# Designing a minibinder against a bacterial acetyltransferase

The target is a bacterial acetyltransferase, represented here by what may be a single domain.

Target sequence: MDDLGTIGRGHHLICAIGTTKRQSYIEQVEPFDLPFATLVHPSARISSTSPIGVGAIVSAGVIVAAQSEIGSHTILNRGVLIGHHTRIGRYVTVSPGANIAGKCVIEDGCYVAMGAIVLDGRRVGRGSVIAAGSLVTRDVPENVQVMGSPARIKKEGVDGR

The site combines exposed strands with neighbouring helices and loops. Target residues H12 to C15 and T38 to V40 lie in strands, while L4, I7, Y25 and V29 lie in helices. The binder has 63 residues.

Starting binder sequence: DEDYEDDALFLLVKGDKIVIVVLDKKLKVLKEVNVYDKEKAQKIMKKFKGGVDIDLDDFRVIE

This is the structural model for those sequences.
Amino acid sequence: MDDLGTIGRGHHLICAIGTTKRQSYIEQVEPFDLPFATLVHPSARISSTSPIGVGAIVSAGVIVAAQSEIGSHTILNRGVLIGHHTRIGRYVTVSPGANIAGKCVIEDGCYVAMGAIVLDGRRVGRGSVIAAGSLVTRDVPENVQVMGSPARIKKEGVDGR
Amino acid sequence: DEDYEDDALFLLVKGDKIVIVVLDKKLKVLKEVNVYDKEKAQKIMKKFKGGVDIDLDDFRVIE
């Protein structure tokens, strides 16, 4: 039976799991010491001032505005909009159509569900989940799920999705 | 018929070639599919819980 150490020689890795389980799988394959690559769909529009971390996936129709930062192993799915001066952490999943305004901070391990909106200047704490279609008008603590318009804490003790 | 619960899904990239690889919990290769074999690639992505719904054949690789 072949293992990753054999078939992965001379290749780069990308983890394509759309949930926060992605971090665990990436950690499990680290002993193979294989490099990661980044995938960018040709229709994505990424400012040259906005670095994208290794292992990230940037899907069709994504716009990343100026002076932002996308962390390693983060997935920006179809049609995601990232405003200027916004920092997206590592292992974040941003689902289709989510709209994150400028000067935001989305910390490591967050899950921003489909069509969610995060207003300018908000911080979303690590591991938190923004439910689909929610409108985030206030900072979100770590490890909570918020839902609604305006979004409110509905569940605590979560760690991504 | 196989479900890939608790297995990991990775992409192996070399140049312009992308291969989908499914690994078991012991990191052994269960399956390999070239992304250009769209029917097989879609079947794996569809069966794999938590997989990313993306169109893999149009991506540009950045290292």

All structures and outcomes here are computed, and no affinity has been measured. Each candidate adds mutations to the incumbent, the best binder so far, and is compared with it.

## Candidate 1

Q: What happens when the binder takes L27T and I62Y together?

A: The candidate ranks far lower, and no reliable bound structure emerges. In the incumbent, loop residue L27 rests against target Q28, V29 and F32. Strand residue I62 forms a backbone hydrogen bond with target T38 and touches V40. Threonine offers less nonpolar surface and tyrosine demands more room, so either could be responsible.

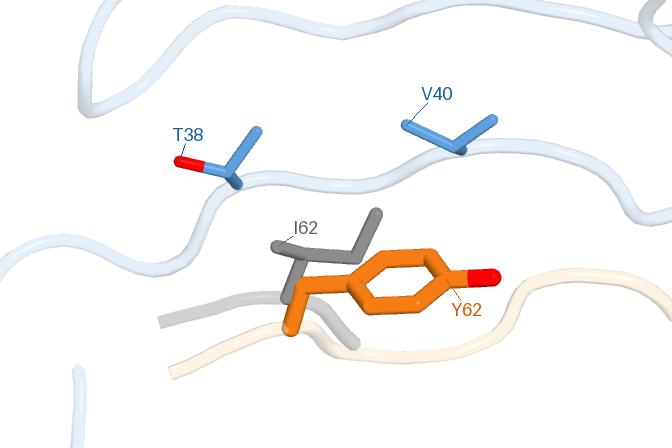
Binder mutation I62Y near target T38 and V40, with the old side chain gray, the new one orange and target residues blue. Dashes in these pictures mark polar contacts in a single prediction; the text counts only contacts that most of the models share.

## Candidate 2

Q: How does L11N affect the binder?

A: It is expected to reduce affinity sharply. L11, in the binder's first strand, pairs its backbone with target I14 and lays its side chain against I14 and A16. With asparagine, the model finds no convincing placement. A polar amide is probably a poor partner for this greasy patch, which offers little to replace its hydrogen bonds with water.

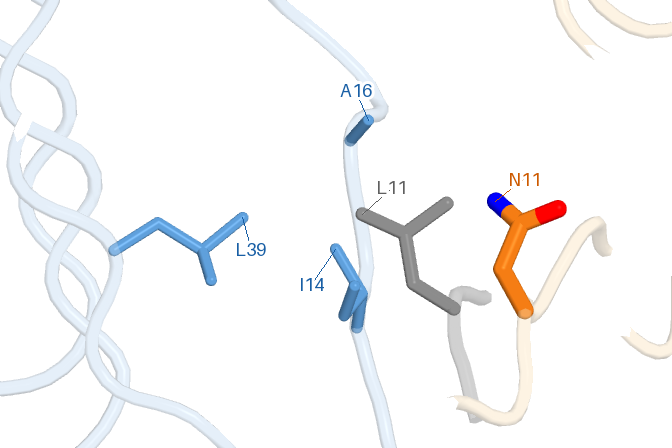
Binder mutation L11N, with target I14, A16 and L39.

## Candidate 3

Q: What is the effect of combining L9E and L11R?

A: This pair ranks far below the incumbent and gives no dependable complex. Binder L9 shares the first strand with L11, bonding to the backbone of target A16 and touching A16 and I17. Both mutations bring charge to a nonpolar surface, a likely cost, though their separate effects are unknown.

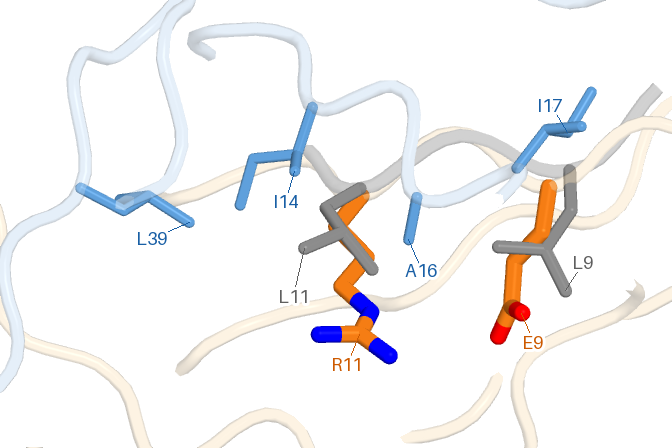
Binder mutations L9E and L11R, with target I14, A16, I17 and L39.

## Candidate 4

Q: How does V21F fare?

A: Affinity is predicted to fall steeply. V21, in the binder's second strand, only grazes target I7, yet phenylalanine leaves the binding arrangement uncertain. So faint a contact does not explain the result. The ring may crowd the interface or the binder's own fold.

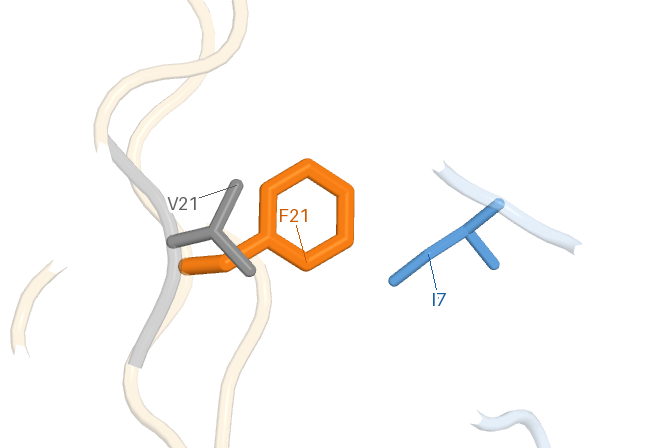
Binder mutation V21F beside target I7.

## Candidate 5

Q: What follows from F10R together with L11M?

A: The candidate ranks much lower, with no trustworthy bound structure. Binder F10, in the first strand, fits among target L13, C15, Y25 and V29, a largely hydrophobic pocket that seems ill suited to arginine. Methionine keeps position 11 nonpolar but changes the shape presented to target I14 and A16. Neither mutation is isolated here.

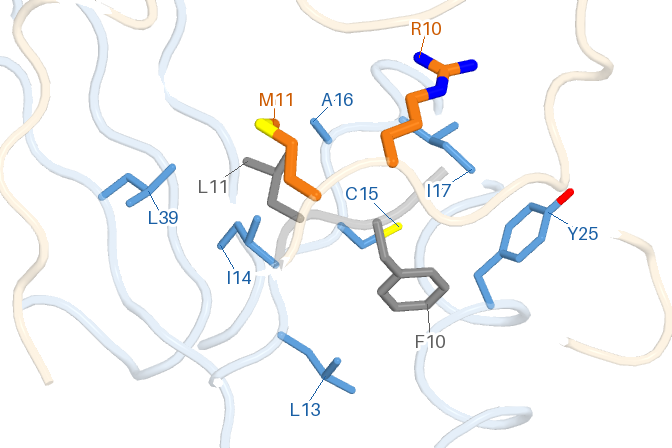
Binder mutations F10R and L11M, with target residues including L13, I14, C15, A16 and Y25.

## Candidate 6

Q: What does F10M do on its own?

A: It is expected to reduce affinity, and the model again cannot place the binder with confidence. Methionine is hydrophobic, but its flexible chain lacks phenylalanine's broad, rigid face. The pocket around target L13, C15, Y25 and V29 appears to need a particular size and shape as well as nonpolar character.

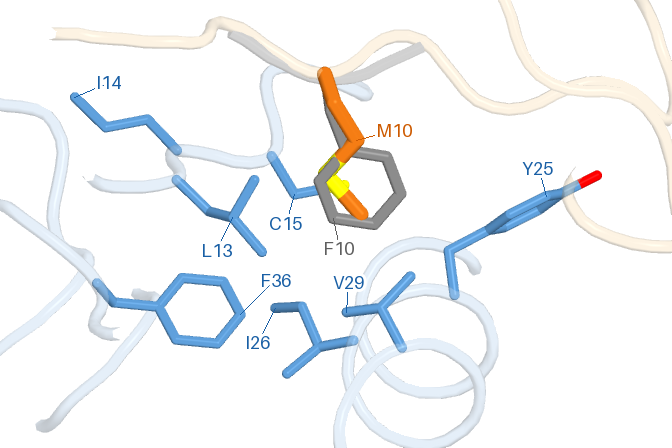
Binder mutation F10M, with target residues including L13, C15, Y25 and V29.

## Candidate 7

Q: Where does L27Y rank?

A: It ranks about level with the incumbent and is not kept. Tyrosine preserves leucine's contacts with target Q28, V29 and F32, adding a hydrogen bond to Q28 and a backbone bond with L4. Meanwhile, binder K28 loses target M1 and binder F59 loses target V58. The loop seems to accommodate a ring without net benefit.

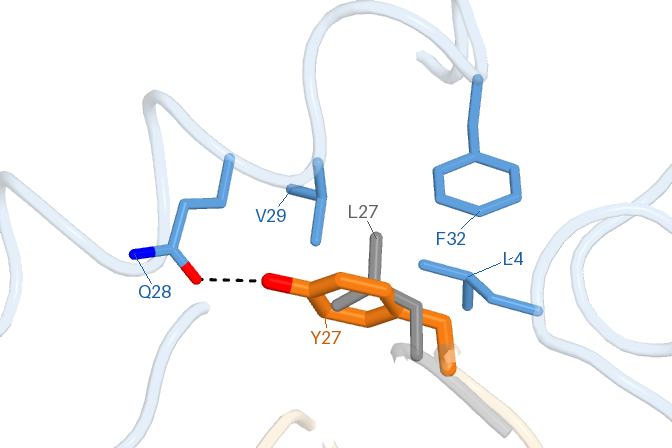
Binder mutation L27Y, with target L4, Q28, V29 and F32.

## Candidate 8

Q: How does F10W compare with the incumbent?

A: F10W is expected to enhance affinity, and this candidate becomes the incumbent. Tryptophan retains the contacts with target L13, C15, Y25 and V29 and also reaches I14, I26 and F36. Its larger ring system probably fills the pocket more completely, consistent with the poorer showing of methionine.

Elsewhere, binder K25 gains a backbone hydrogen bond to target Q28, and binder L27 meets target L4. Binder L12 and F59 lose touch with target G8 and V58, respectively.

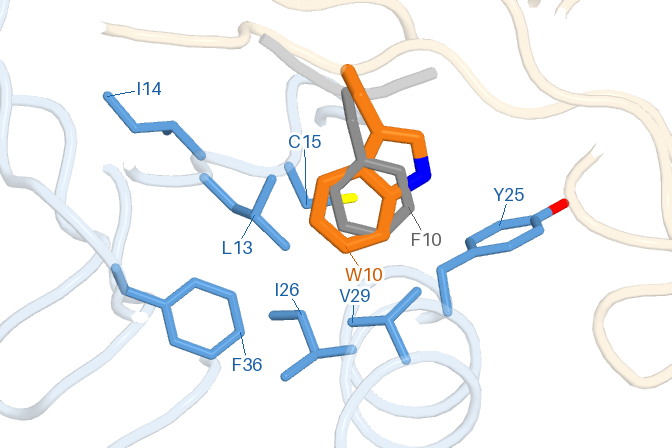
Binder mutation F10W, with target L13, I14, C15, Y25, I26, V29 and F36.

## Candidate 9

Q: What happens with E2Q and L9K?

A: Together they rank far lower and yield no credible complex. E2, in the binder's opening loop, has no persistent target contact, whereas L9 both pairs with and leans against target A16. Placing charged lysine there is the more plausible cause, although the pairing prevents a firm attribution.

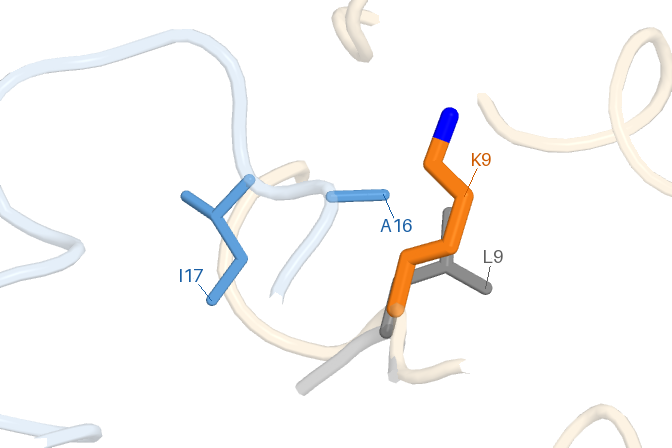
Binder mutation L9K, with target A16 and I17.

## Candidate 10

Q: What does L27E do to the interface?

A: It is expected to reduce affinity. Leucine touches target L4, Q28, V29 and F32 and bonds to the L4 backbone. Glutamate gives all this up and merely brushes target D2 and D3, both also acidic. Binder K25 loses its bond to target Q28, and new contacts, such as binder W10 with target L4, do not make up the difference. Since tyrosine is tolerated, position 27 probably needs a substantial nonpolar surface.

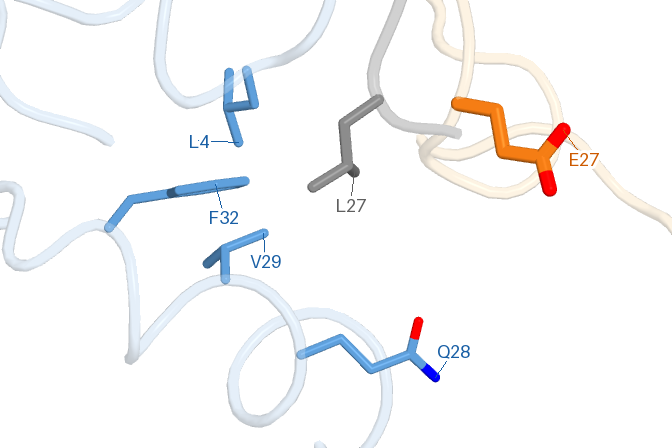
Binder mutation L27E, with target L4, Q28, V29 and F32.

## Candidate 11

Q: How do L12D and V52A perform together?

A: They rank far lower, leaving the bound arrangement unresolved. Binder L12, in the first strand, lies against target I7 and H11. Loop residue V52 bonds to the backbone of target A16 and touches A16, I17 and I75. Aspartate introduces charge and alanine removes bulk, so either may weaken hydrophobic packing.

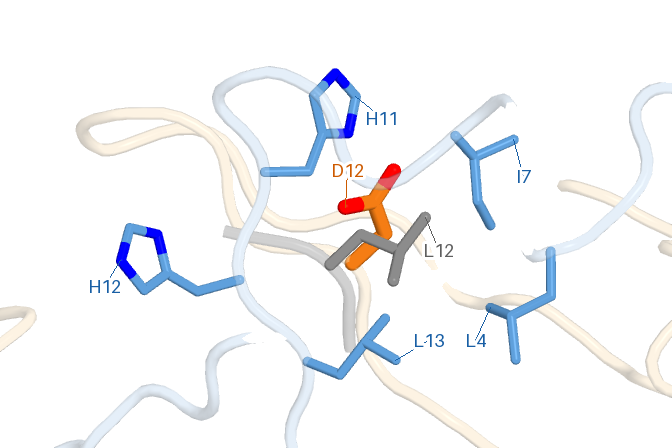
Binder mutation L12D, with target L4, I7, H11, H12 and L13.

## Candidate 12

Q: What is the outcome of A8Y?

A: A large reduction in affinity is expected. Alanine, in the binder's first strand, sits against target Y25, but tyrosine makes no lasting target contact. There may be room for only a small side chain in that close fit.

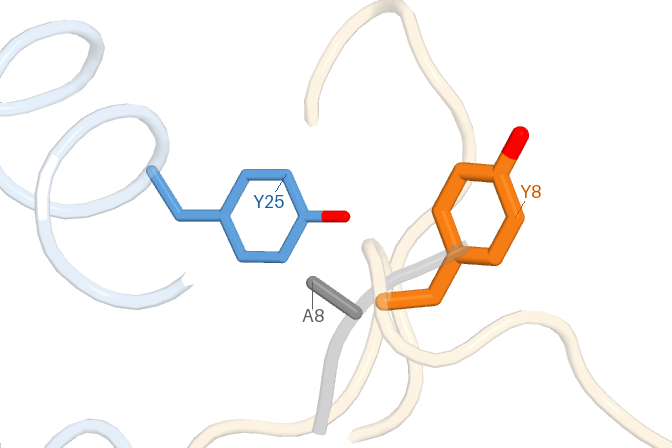
Binder mutation A8Y beside target Y25.

## Candidate 13

Q: How does the binder respond to G51S?

A: Predicted affinity is essentially unchanged, so the incumbent stays. This loop glycine lightly touches target A16, I17 and G18, while serine skims only G18. A small side chain apparently fits, but the hydroxyl finds no evident partner on the target.

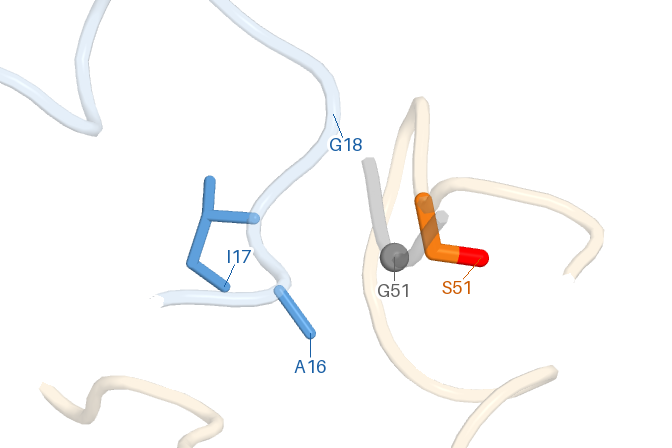
Binder mutation G51S, with target A16, I17 and G18.

## Candidate 14

Q: What comes of K28F?

A: It ranks about the same and is set aside. Phenylalanine keeps this binder loop against target M1 and D3 but gives up lysine's salt bridge to D3. Binder V29 also loses target D3, and binder D58 loses target P42. The salt bridge seems dispensable, perhaps because water competes for exposed charges.

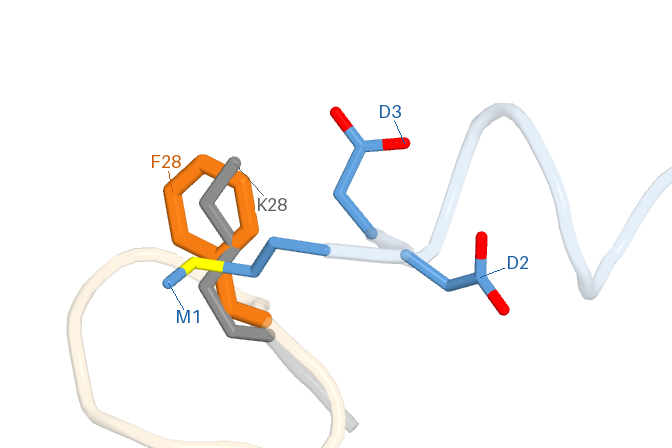
Binder mutation K28F, with target M1, D2 and D3.

## Candidate 15

Q: What do G51A and E63Q do in combination?

A: They are expected to enhance affinity greatly, and both join F10W in the new incumbent. Direct contacts change little: binder A51 only grazes target A16 and G18, and the terminal Q63 touches target H12 just as glutamate does. Elsewhere, binder L12 gains contact with target L13, binder V52 with target G18, and binder R60 with target P42.

Alanine may stiffen its loop, and glutamine removes a negative charge. The contacts do not account for so large a gain, however, and neither mutation can be credited alone.

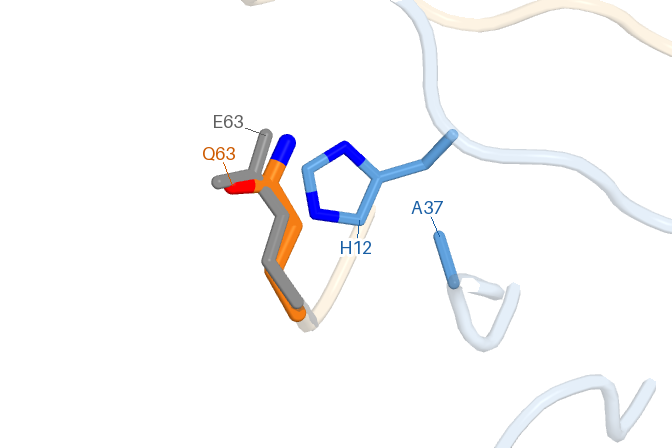
Binder mutation E63Q, with target H12 and A37.

## Candidate 16

Q: How does D58N change the ranking?

A: The candidate ranks lower. Asparagine keeps this binder loop against target P42 and adds a backbone hydrogen bond to target H41, which also gains a bond from binder D55. Despite these and other gains, binder L11 loses target A16, binder L27 loses target L4, and binder V52 loses target G18. Removing the charge may shift how the binder sits, at a cost to more distant packing.

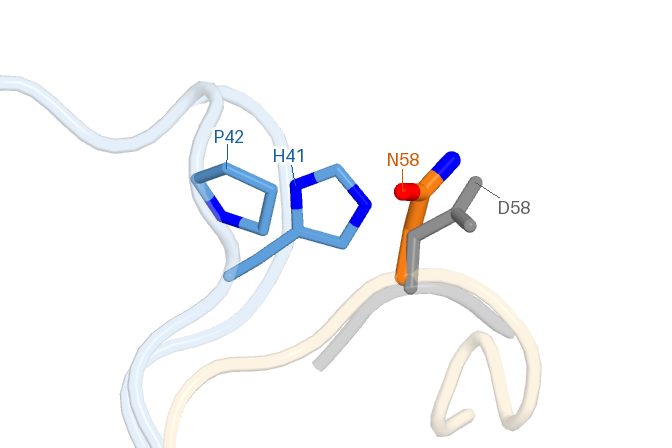
Binder mutation D58N, with target H41 and P42.

## Candidate 17

Q: What happens when K28R accompanies D58N?

A: The pair is expected to reduce affinity. Binder R28 still touches target M1, and binder N58 still touches target P42. Once more, binder L11 loses target A16 and binder V52 loses target G18, while binder D53 also loses its bond to target N77. D58N ranks lower by itself, making it the likelier cause.

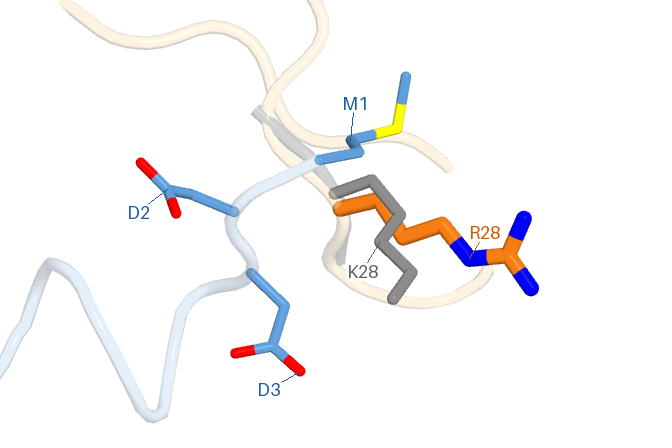
Binder mutation K28R, with target M1, D2 and D3.

## Candidate 18

Q: What is the effect of K14R?

A: The ranking barely moves, and the incumbent is retained. At this first-strand position, arginine lies against target H11 as lysine does, though binder R60 loses target P42. Either long, positively charged side chain seems adequate.

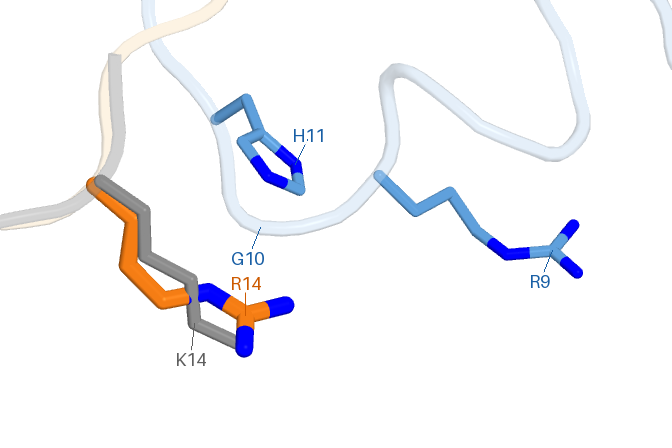
Binder mutation K14R, with target R9, G10 and H11.

## Candidate 19

Q: How does K28R fare by itself?

A: It ranks alongside the incumbent and is not adopted. Arginine maintains the contact with target M1, and binder E5 gains a backbone hydrogen bond to target Y25. This neutral result supports D58N as the source of the loss in candidate 17.

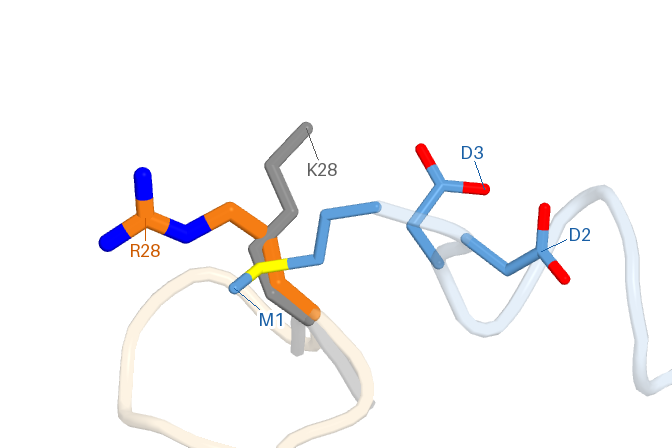
Binder mutation K28R, with target M1, D2 and D3.

## The resulting design

Candidate 15, carrying F10W, G51A and E63Q, is the best overall. It ranks far higher than the starting binder, and its interface is predicted with confidence.

Final binder sequence: DEDYEDDALWLLVKGDKIVIVVLDKKLKVLKEVNVYDKEKAQKIMKKFKGAVDIDLDDFRVIQ

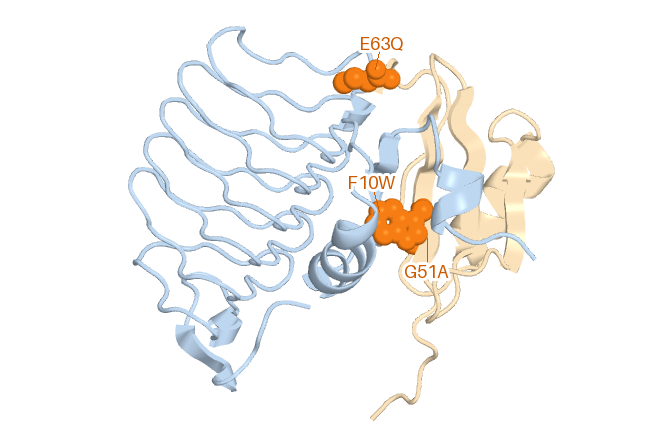
The final complex, with the target pale blue, the binder pale orange and side chains that differ from the start shown as orange spheres.

## What this target wants

The predictions favor a binder that pairs with the target's exposed backbone and covers the nonpolar surface beside it. Binder L9, L11 and V13 bond to target A16, I14 and H12, respectively, while binder R60 and I62 pair with target V40 and T38.

A large aromatic side chain is preferred at binder position 10, with tryptophan the best tried. Position 27 takes leucine or tyrosine against the target's helical surface. Leucine is favored at 11 and is the prudent choice at 9 and 12, as is valine at 52, although those three positions change only in paired mutations. Binder F59 adds packing around target L39 to H41, and binder D53 forms a salt bridge with target R78.

The models also favor keeping A51 with Q63, and aspartate at 58. Position 14 accepts lysine or arginine, and position 28 accepts either of those or phenylalanine. The changes to avoid are polar or charged side chains along binder positions 9 to 12, glutamate at 27, and bulky rings at 8 or 21.